Mutating a minibinder against a DUF4166 domain protein

The target is a DUF4166 domain-containing protein from Sphaerisporangium.

Target sequence: MSQESEDWMRRFHLGDETVAGTGELSVRRGAGPLAGVLCALLRLPRTGDCVPVRVVVHRRPARRAGHTGPPPLVEHWVRDIGGHRLTTTQVRTGPHGRERHGLLLVHTRTTATPGEVTVTQERAVLGAGPLAIPLPARAAPQASARAWTTSGADVRFRIEVRVALPVIGPLLSYSGHLDEAGA

Starting binder: GFEETLRRNREEAKKFSPEDRELFERVAAFARFYIQRAEEAGDDDDEAQHQAKTAFVFFLVFHKRFVAQANN

The predicted pose of the binder on its target:
């Protein structure tokens, strides 16, 4: 039981195949007026309890131009949270990811143990191309995600995501669970 | 509008460290670029308008961060 859930959680986060999950989330937006405006501009979900969620992660290898290591994976994360659809594109090479969230590019690191996967932000860049602005830590968002298995639970794994901005504080958080679904 | 907000915020930026003042100006240029793109694209280009609004909010957020830093 727990090994099946650990294997599914690993495939979901670090695998190379398309996967899908369904579950429920508790969602909370930050309280301040700028947090609300920014959540709306980023098209982030609204505060709510018992919000149904479906996540599909479409995966394909990136082009292999004479590279000798495993190729990067292009991932399209499609999240339906309470009927509100969010799509992000990211490129992952082993534990390292680059995620585009509108005008932000976030560099992440994924760390895994058998019962837990953690995604932490390492750097953020505002914009792209010649206008790109690498953000120092004091100005960068503070984002993290955690997934873990629970012994005896009927669900595959639980998740917790938190995003905050300096000074403004919490922007969005959500927690809940995901179960295996058909892609 | 943006230019008036920038003029006012630039006055407060005189208190920032040199590094924060440079970053403030880069974020201001970033915001101006997207605002000008949205003006050129017209009100019916929803993505351009959305990007301009988002860039402006980031400009406001970073200014607020730098003011907080200068007060410490």
């Amino acid at each position: 039981m727990s090994q099946e859930s650990e294997d599914w959680m690993r495939r979901f986060h670090l695998g190379d195949e398309t996967v899908a999950g369904t579950g429920e989330l508790s969602v909370r937006r930050g309280a301040g007026p700028l947090a609300g405006v920014l959540c709306a501009l980023l098209r982030l979900p609204r505060t709510g309890d018992c919000v149904p969620v479906r996540v599909v992660v479409h995966r394909r290898p990136a082009r292999r131009a004479g590279h000798t290591g495993p190729p990067p994976l292009v991932e399209h994360w499609v999240r339906d949270i309470g009927g509100h659809r969010l799509t992000t594109t990211q490129v992952r090479t082993g534990p390292h990811g680059r995620e585009r969230h509108g005008l932000l590019l976030v560099h992440t690191r994924t760390t895994a143990t058998p019962g837990e996967v953690t995604v932490t932000q390492e750097r953020a860049v505002l914009g792209a191309g010649p206008l790109a602005i690498p953000l120092p830590a004091r100005a960068a968002p503070q984002a993290s995600a955690r997934a873990w298995t629970t012994s005896g639970a009927d669900v595959r794994f639980r998740i917790e995501v938190r995003v905050a901005l300096p000074v403004i504080g919490p922007l969005l958080s959500y927690s809940g669970h995901l179960d295996e679904a058909g892609a | 509008g943006f230019e008036e907000t920038l003029r006012r915020n630039r006055e407060e930026a005189k208190k920032f460290s040199p590094e924060d003042r440079e970053l403030f100006e880069r974020v201001a240029a970033f915001a101006r670029f997207y605002i000008q793109r949205a003006e050129e694209a017209g009100d019916d280009d929803d993505e351009a308008q959305h990007q301009a609004k988002t860039a402006f909010v980031f400009f406001l957020v970073f200014h607020k961060r730098f003011v907080a830093q200068a007060n410490n």

All structures and binding changes here are computed predictions, and none has been checked by measurement.

The starting binder is the first parent sequence. Its Asp20, in helix 2, forms a salt bridge with target Arg138, while His50, in helix 3, touches target Leu41 and Arg43. With Asp20 to Glu and His50 to Tyr, is binding tightened or loosened? Loosened, by the prediction, so the parent stays. The salt bridge survives, but Tyr50 moves its backbone hydrogen bond from target Leu41 to Leu42. Binder Phe62 also loses target Leu126 and Leu135, suggesting a poorer fit further along the helix.

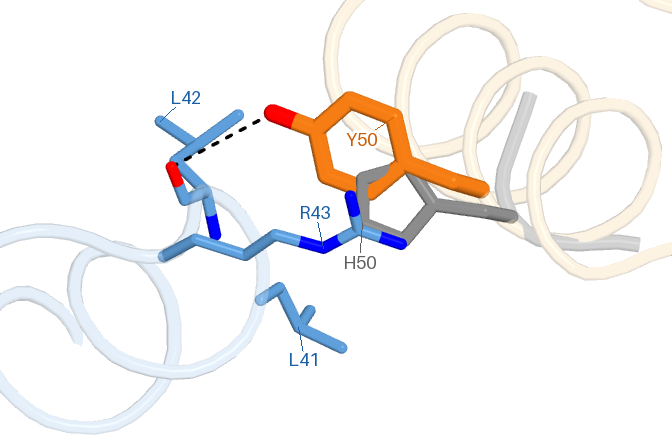
Binder His50 to Tyr beside target Leu41, Leu42 and Arg43, with the old side chain gray, the new one orange and the target blue. Only one of the repeated predictions is pictured each time, with dashes for its possible hydrogen bonds; a bond that most other predictions lack is treated as absent in the text.

Binder Tyr34, in helix 2, rests on target Leu103, and Phe62, in helix 3, on target Leu126, Leu135 and Ala139. Would Tyr34 to Lys with Phe62 to Ile hold the target more firmly? Yes, more firmly in the model, and this mutant becomes the parent sequence. Both new side chains only graze the target, but binder Val27 gains target Leu126, and His50 and Thr54 gain target Leu42. Removing two rings may let the helices settle closer.

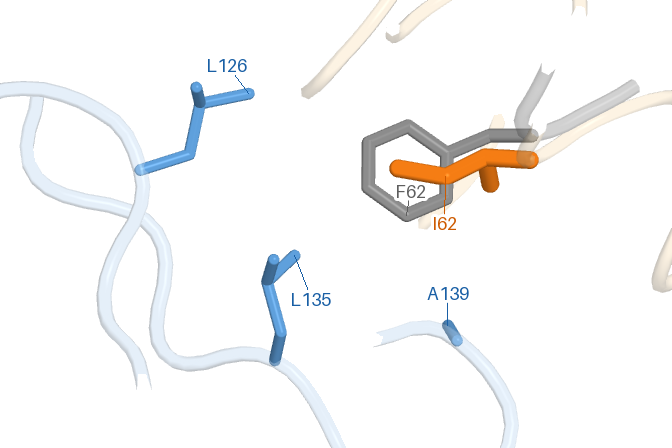
Binder Phe62 to Ile near target Leu126, Leu135 and Ala139.

Consider Asp46 to Glu and Arg65 to Tyr in helix 3. Asp46 brushes target Arg43, while Arg65 hydrogen-bonds to the backbone of target Arg138 and lies against the Pro166 and Val167 loop. Do they raise, lower or preserve binding? They are predicted to lower it. Tyr65 keeps the arginine's contacts, but Glu46 finds no steady partner, and the binder's recent contacts with target Leu42 disappear, which may explain the decline.

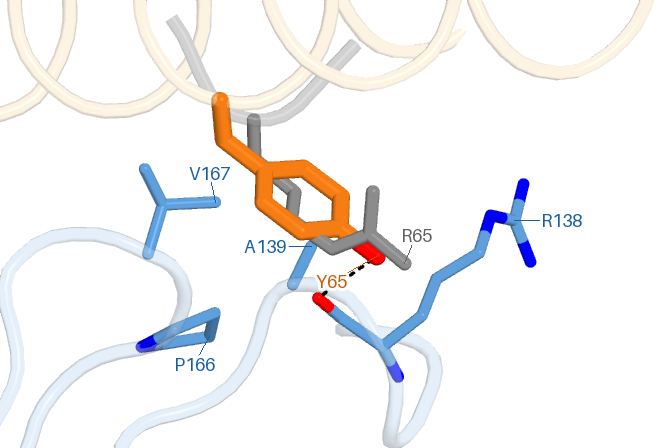
Binder Arg65 to Tyr with target Arg138, Ala139, Pro166 and Val167.

Binder Leu23 sits on target Pro136, Ala55 just reaches target Leu103, and Phe58 meets target Leu104, Leu126 and Pro141. Do Leu23 to Arg, Ala55 to Val and Phe58 to Val tighten or loosen binding? They loosen it greatly, the model says, leaving no reliable bound arrangement. A charge on a nonpolar contact, crowding at position 55 or a cavity at 58 could each be responsible.

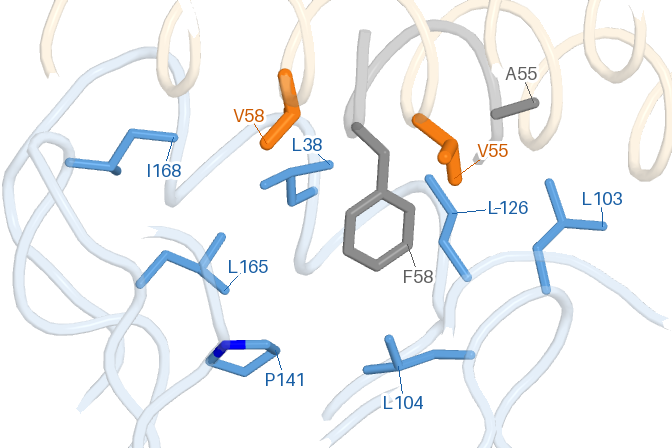
Binder Phe58 to Val and Ala55 to Val near target Leu103, Leu104 and Leu126.

I'm curious about Leu23 to Met, His50 to Phe and Ala68 to Gln. Leu23 touches target Pro136, His50 meets target Leu42 and hydrogen-bonds to Arg43, and Ala68 skims target Val167. Is the target held more firmly? No, about as firmly by prediction, and the parent is kept. Met23 adds target Ile133 and Gln68 leans on Val167, while Phe50 keeps its packing without the hydrogen bond. Small gains and losses may cancel.

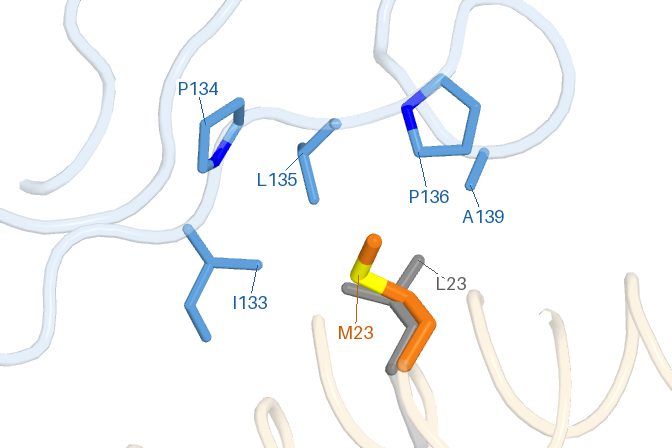
Binder Leu23 to Met beside target Ile133, Pro136 and their neighbors.

Take Arg26 to Trp with Ile62 to Val. Binder Arg26 hydrogen-bonds to the backbone of target Ala132 and lies along Ile133, while Ile62 lightly meets target Leu135 and Ala139. Does binding rise, fall or hold? Predicted binding falls sharply, and the complex has no dependable structure. Tryptophan probably cannot reproduce arginine's long reach to that backbone, although shortening position 62 may also contribute.

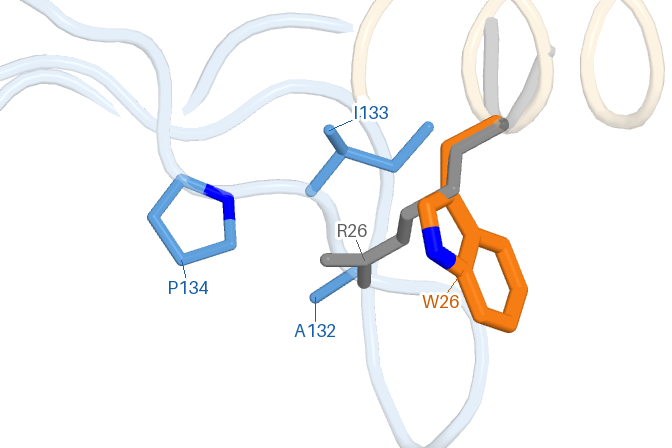
Binder Arg26 to Trp, overlaid on the parent complex, with target Ala132, Ile133 and Pro134.

Late in helix 3, binder Lys64 touches target Val167 and Ile168, Phe66 covers target Ala139, and Ala68 lies just within reach of Val167. With Lys64 to Phe, Phe66 to Val and Ala68 to Asp, is binding tighter or looser? Far looser, as computed, with no convincing placement of the binder. Plausible causes are a rigid ring replacing a flexible chain, lost cover over Ala139, and a charge beside a nonpolar loop.

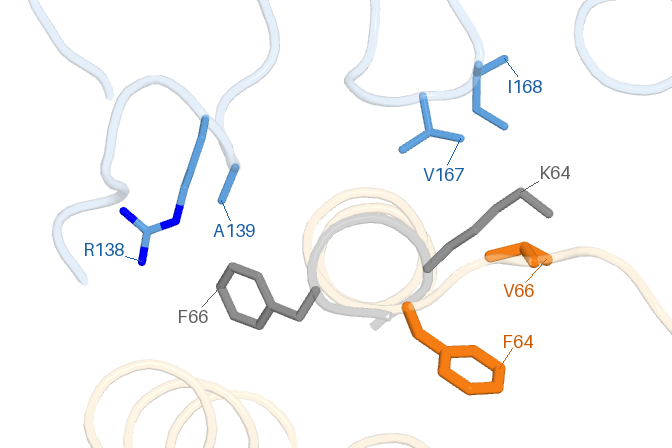
Binder Phe66 to Val and Lys64 to Phe, overlaid on the parent complex, with target Arg138, Ala139, Val167 and Ile168.

Binder Asp20 pairs with target Arg138, Val61 touches target Pro166, and Lys64 meets target Val167 and Ile168. Would Asp20 to Tyr, Val61 to Ile and Lys64 to Phe give a firmer hold? No, a much weaker one is predicted. The binder shifts: Tyr20 lands by target Pro33 and Leu34, Phe64 moves to target Pro136 and Ala139, and Ile61 only brushes target Leu126. Losing the salt bridge while adding bulk may undo the original alignment.

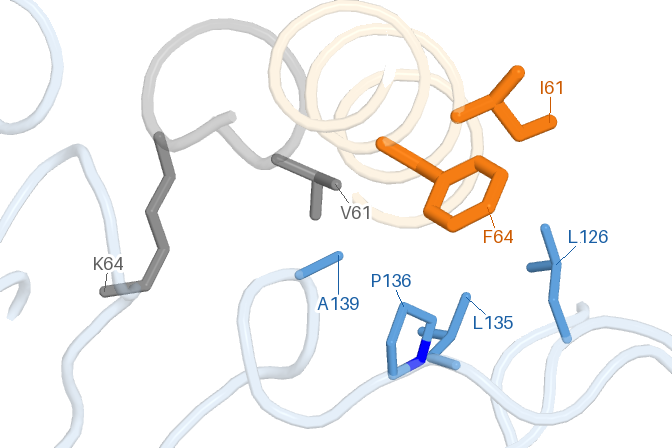
Binder Lys64 to Phe and Val61 to Ile, with the parent overlaid on the mutant complex, near target Leu126, Leu135, Pro136 and Ala139.

Consider Leu23 to Val, Phe58 to Tyr and Arg65 to Ile. The old binder residues contact, respectively, target Pro136; Leu104, Leu126 and Pro141; and Arg138, Pro166 and Val167. Is binding raised, lowered or preserved? Raised, in the prediction, making this the new parent sequence. Val23 keeps Pro136, Tyr58 keeps Leu126, and Ile65 nestles among target Ala139, Pro166, Val167 and Ile168. Binder Glu19 gains a salt bridge to Arg138. A branched, uncharged side chain may suit these largely nonpolar loops, though the three mutations share the credit.

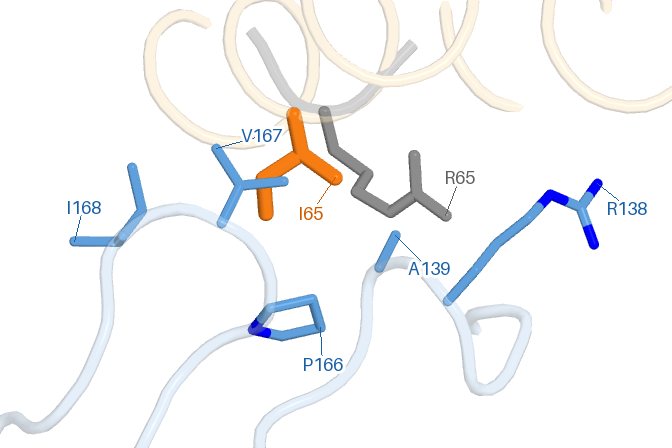
Binder Arg65 to Ile among target Arg138, Ala139, Pro166, Val167 and Ile168.

In helix 3, binder Gln51 rests against target Leu103, and Val61 now against target Leu34. Do Gln51 to Phe and Val61 to Met tighten or loosen binding? The model has them loosening it greatly. Phe51 adds target Gly102 and Met61 switches to target Pro166, but binder Val57 loses target Val37 and Leu41, and the Glu19 salt bridge breaks. The larger side chains may lever the binder off the target's helix.

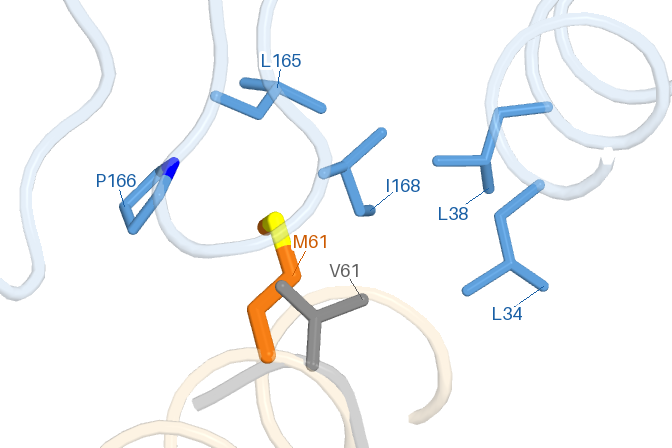
Binder Val61 to Met near target Leu34, Leu38, Pro166 and Ile168.

Binder Phe33, in helix 2, meets the target's loop residue Leu131, and Ala55 sits at the edge of target Leu103. Would Phe33 to Trp with Ala55 to Tyr bind more firmly? No, far less firmly by prediction, and no trustworthy complex emerges. Both mutants that enlarge Ala55 end this way, hinting at little room there, though each carries other mutations.

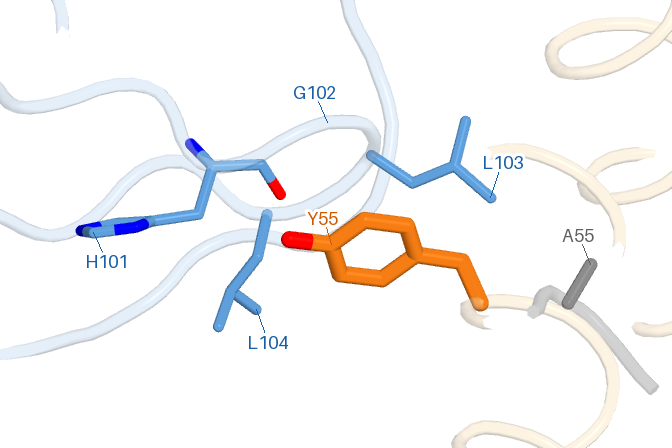
Binder Ala55 to Tyr beside target His101, Gly102, Leu103 and Leu104.

Take Lys34 to Ile and Val57 to Ala. Binder Lys34 grazes target Leu103, while Val57 lies against the helical target residues Val37, Leu38 and Leu41. Does binding rise, fall or hold? It is expected to hold about level, so the parent stays. Ile34 makes no lasting contact and Ala57 only skims Leu38 and Leu41. Binder Val61 picks up Leu38 and Tyr58 picks up Leu103, perhaps compensating.

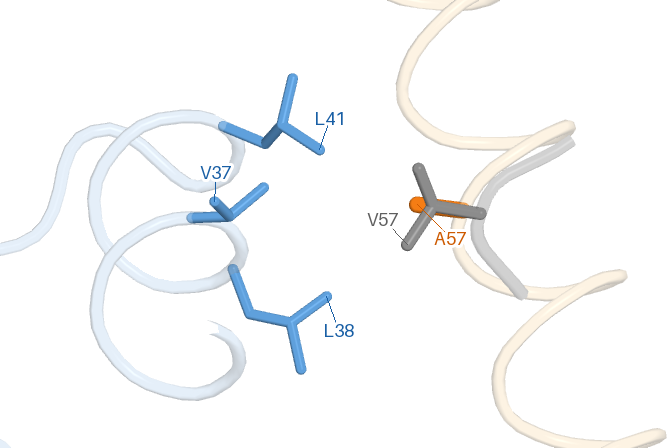
Binder Val57 to Ala facing target Val37, Leu38 and Leu41.

Binder Phe30, in helix 2, spans target Leu103, Leu126, Gly127 and Ile133, and Thr54, in helix 3, also touches Leu103. With Phe30 to Ile and Thr54 to Leu, is binding tightened or loosened? Greatly loosened, in the model. Ile30 reaches only target Leu131, Leu54 turns to target Leu42, and binder Gln51 loses Leu103 as well. Isoleucine seems unable to cover the surface that the broad ring does.

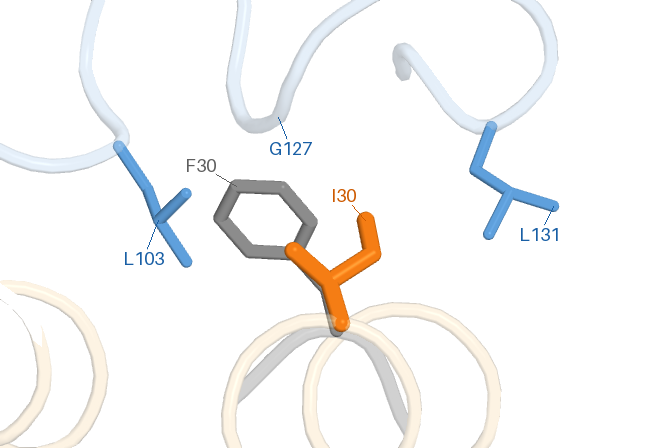
Binder Phe30 to Ile, with the parent overlaid on the mutant complex, near target Leu103, Gly127 and Leu131.

Binder Lys64 now touches target Leu34 and Ile168, Phe66 target Ala139, and Ala68 target Val167. Would Lys64 to Arg, Phe66 to Trp and Ala68 to Phe strengthen the hold? No, the predicted hold is weaker. Trp66 adds target Pro136 and Phe68 keeps Val167, but Arg64 has no steady contact. The Glu19 salt bridge and part of binder Val57's packing also go, so the extra bulk may tilt the helix.

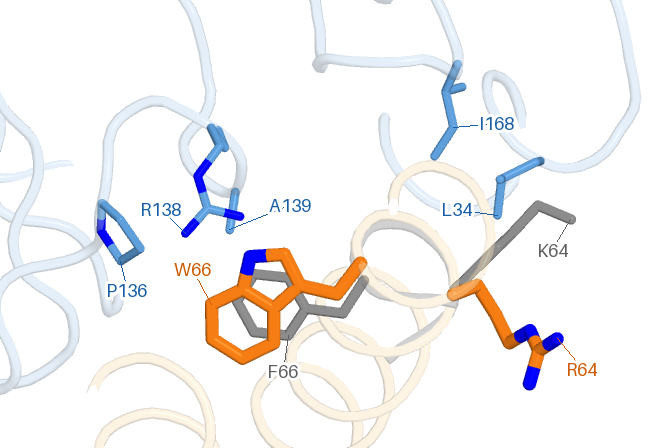
Binder Phe66 to Trp and Lys64 to Arg with target Leu34, Pro136, Ala139 and Ile168.

Consider Tyr58 to Leu and Gln69 to Glu. Binder Tyr58 rests on the target's strand residue Leu126, and Gln69 hydrogen-bonds to the backbone of target Arg138. Do they raise, lower or preserve binding? They roughly preserve it, as modelled, and are not carried forward. Leu58 makes only light contact with target Leu38, Leu103 and Leu126. Glu69 forms a salt bridge with Arg138 as binder Glu19 loses its own, apparently an even trade.

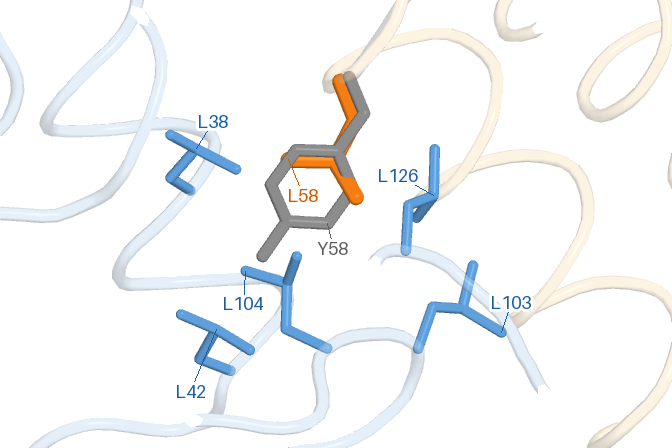
Binder Tyr58 to Leu among target Leu38, Leu103, Leu126 and their neighbors.

Binder Arg26 bonds to the backbone of target Ala132, Phe30 covers the patch around target Leu126, and Gln51 touches target Leu103. Do Arg26 to Leu, Phe30 to Ile and Gln51 to Met tighten or loosen binding? They loosen it greatly, by the prediction. Met51 keeps Leu103, but Leu26 cannot make the hydrogen bond, and Ile30, though touching target Leu126, Leu131 and Ile133, gives up Leu103 and Gly127. Nonpolar character alone seems insufficient here.

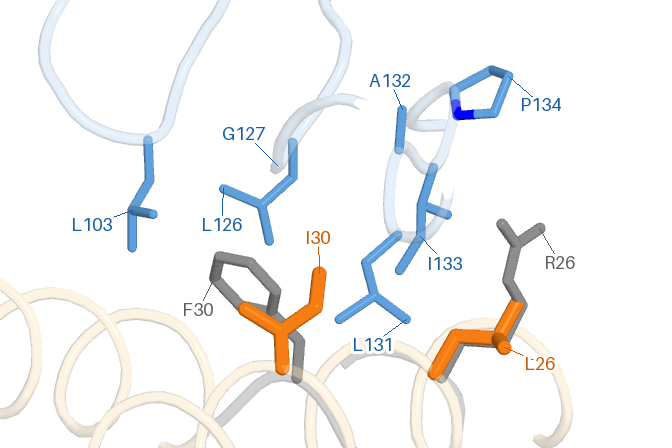
Binder Phe30 to Ile and Arg26 to Leu with target Leu103, Leu126, Leu131, Ala132 and Ile133.

The best design carries Leu23 to Val, Tyr34 to Lys, Phe58 to Tyr, Phe62 to Ile and Arg65 to Ile. It is predicted to bind far better than the starting binder, with a confidently modelled interface.

Final binder: GFEETLRRNREEAKKFSPEDREVFERVAAFARFKIQRAEEAGDDDDEAQHQAKTAFVYFLVIHKIFVAQANN

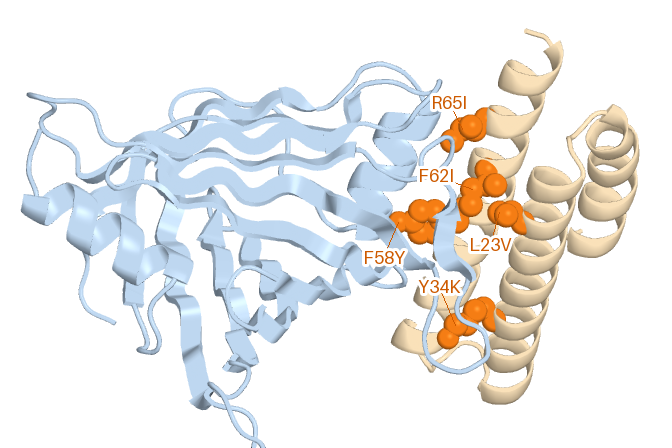
The final complex, with the target pale blue, the binder pale orange and side chains that differ from the start as orange spheres.

What does this target want? The predictions favor two helices fitted closely to a mostly nonpolar surface, although mutations always come in groups, so single-position preferences are inferences. In binder helix 2, they favor Phe30 over target Leu103, Leu126 and Ile133, Arg26 reaching the backbone of target Ala132, a nonpolar residue at 23 against target Pro136, and acids at 19 and 20 for target Arg138. In helix 3, they favor compact Thr54 and Val61, a ring or leucine at 58, Ile62, and Ile65 against the target's Pro166 to Ile168 loop, flanked by binder Lys64 and Phe66. Binder positions 34, 57 and 69 look more forgiving.

The predictions argue against trading away the binder's Phe30 ring, Arg26 hydrogen bond or Asp20 charge, and against enlarging positions 55, 61 or 64. Added bulk often gains a local contact while costing others across the interface.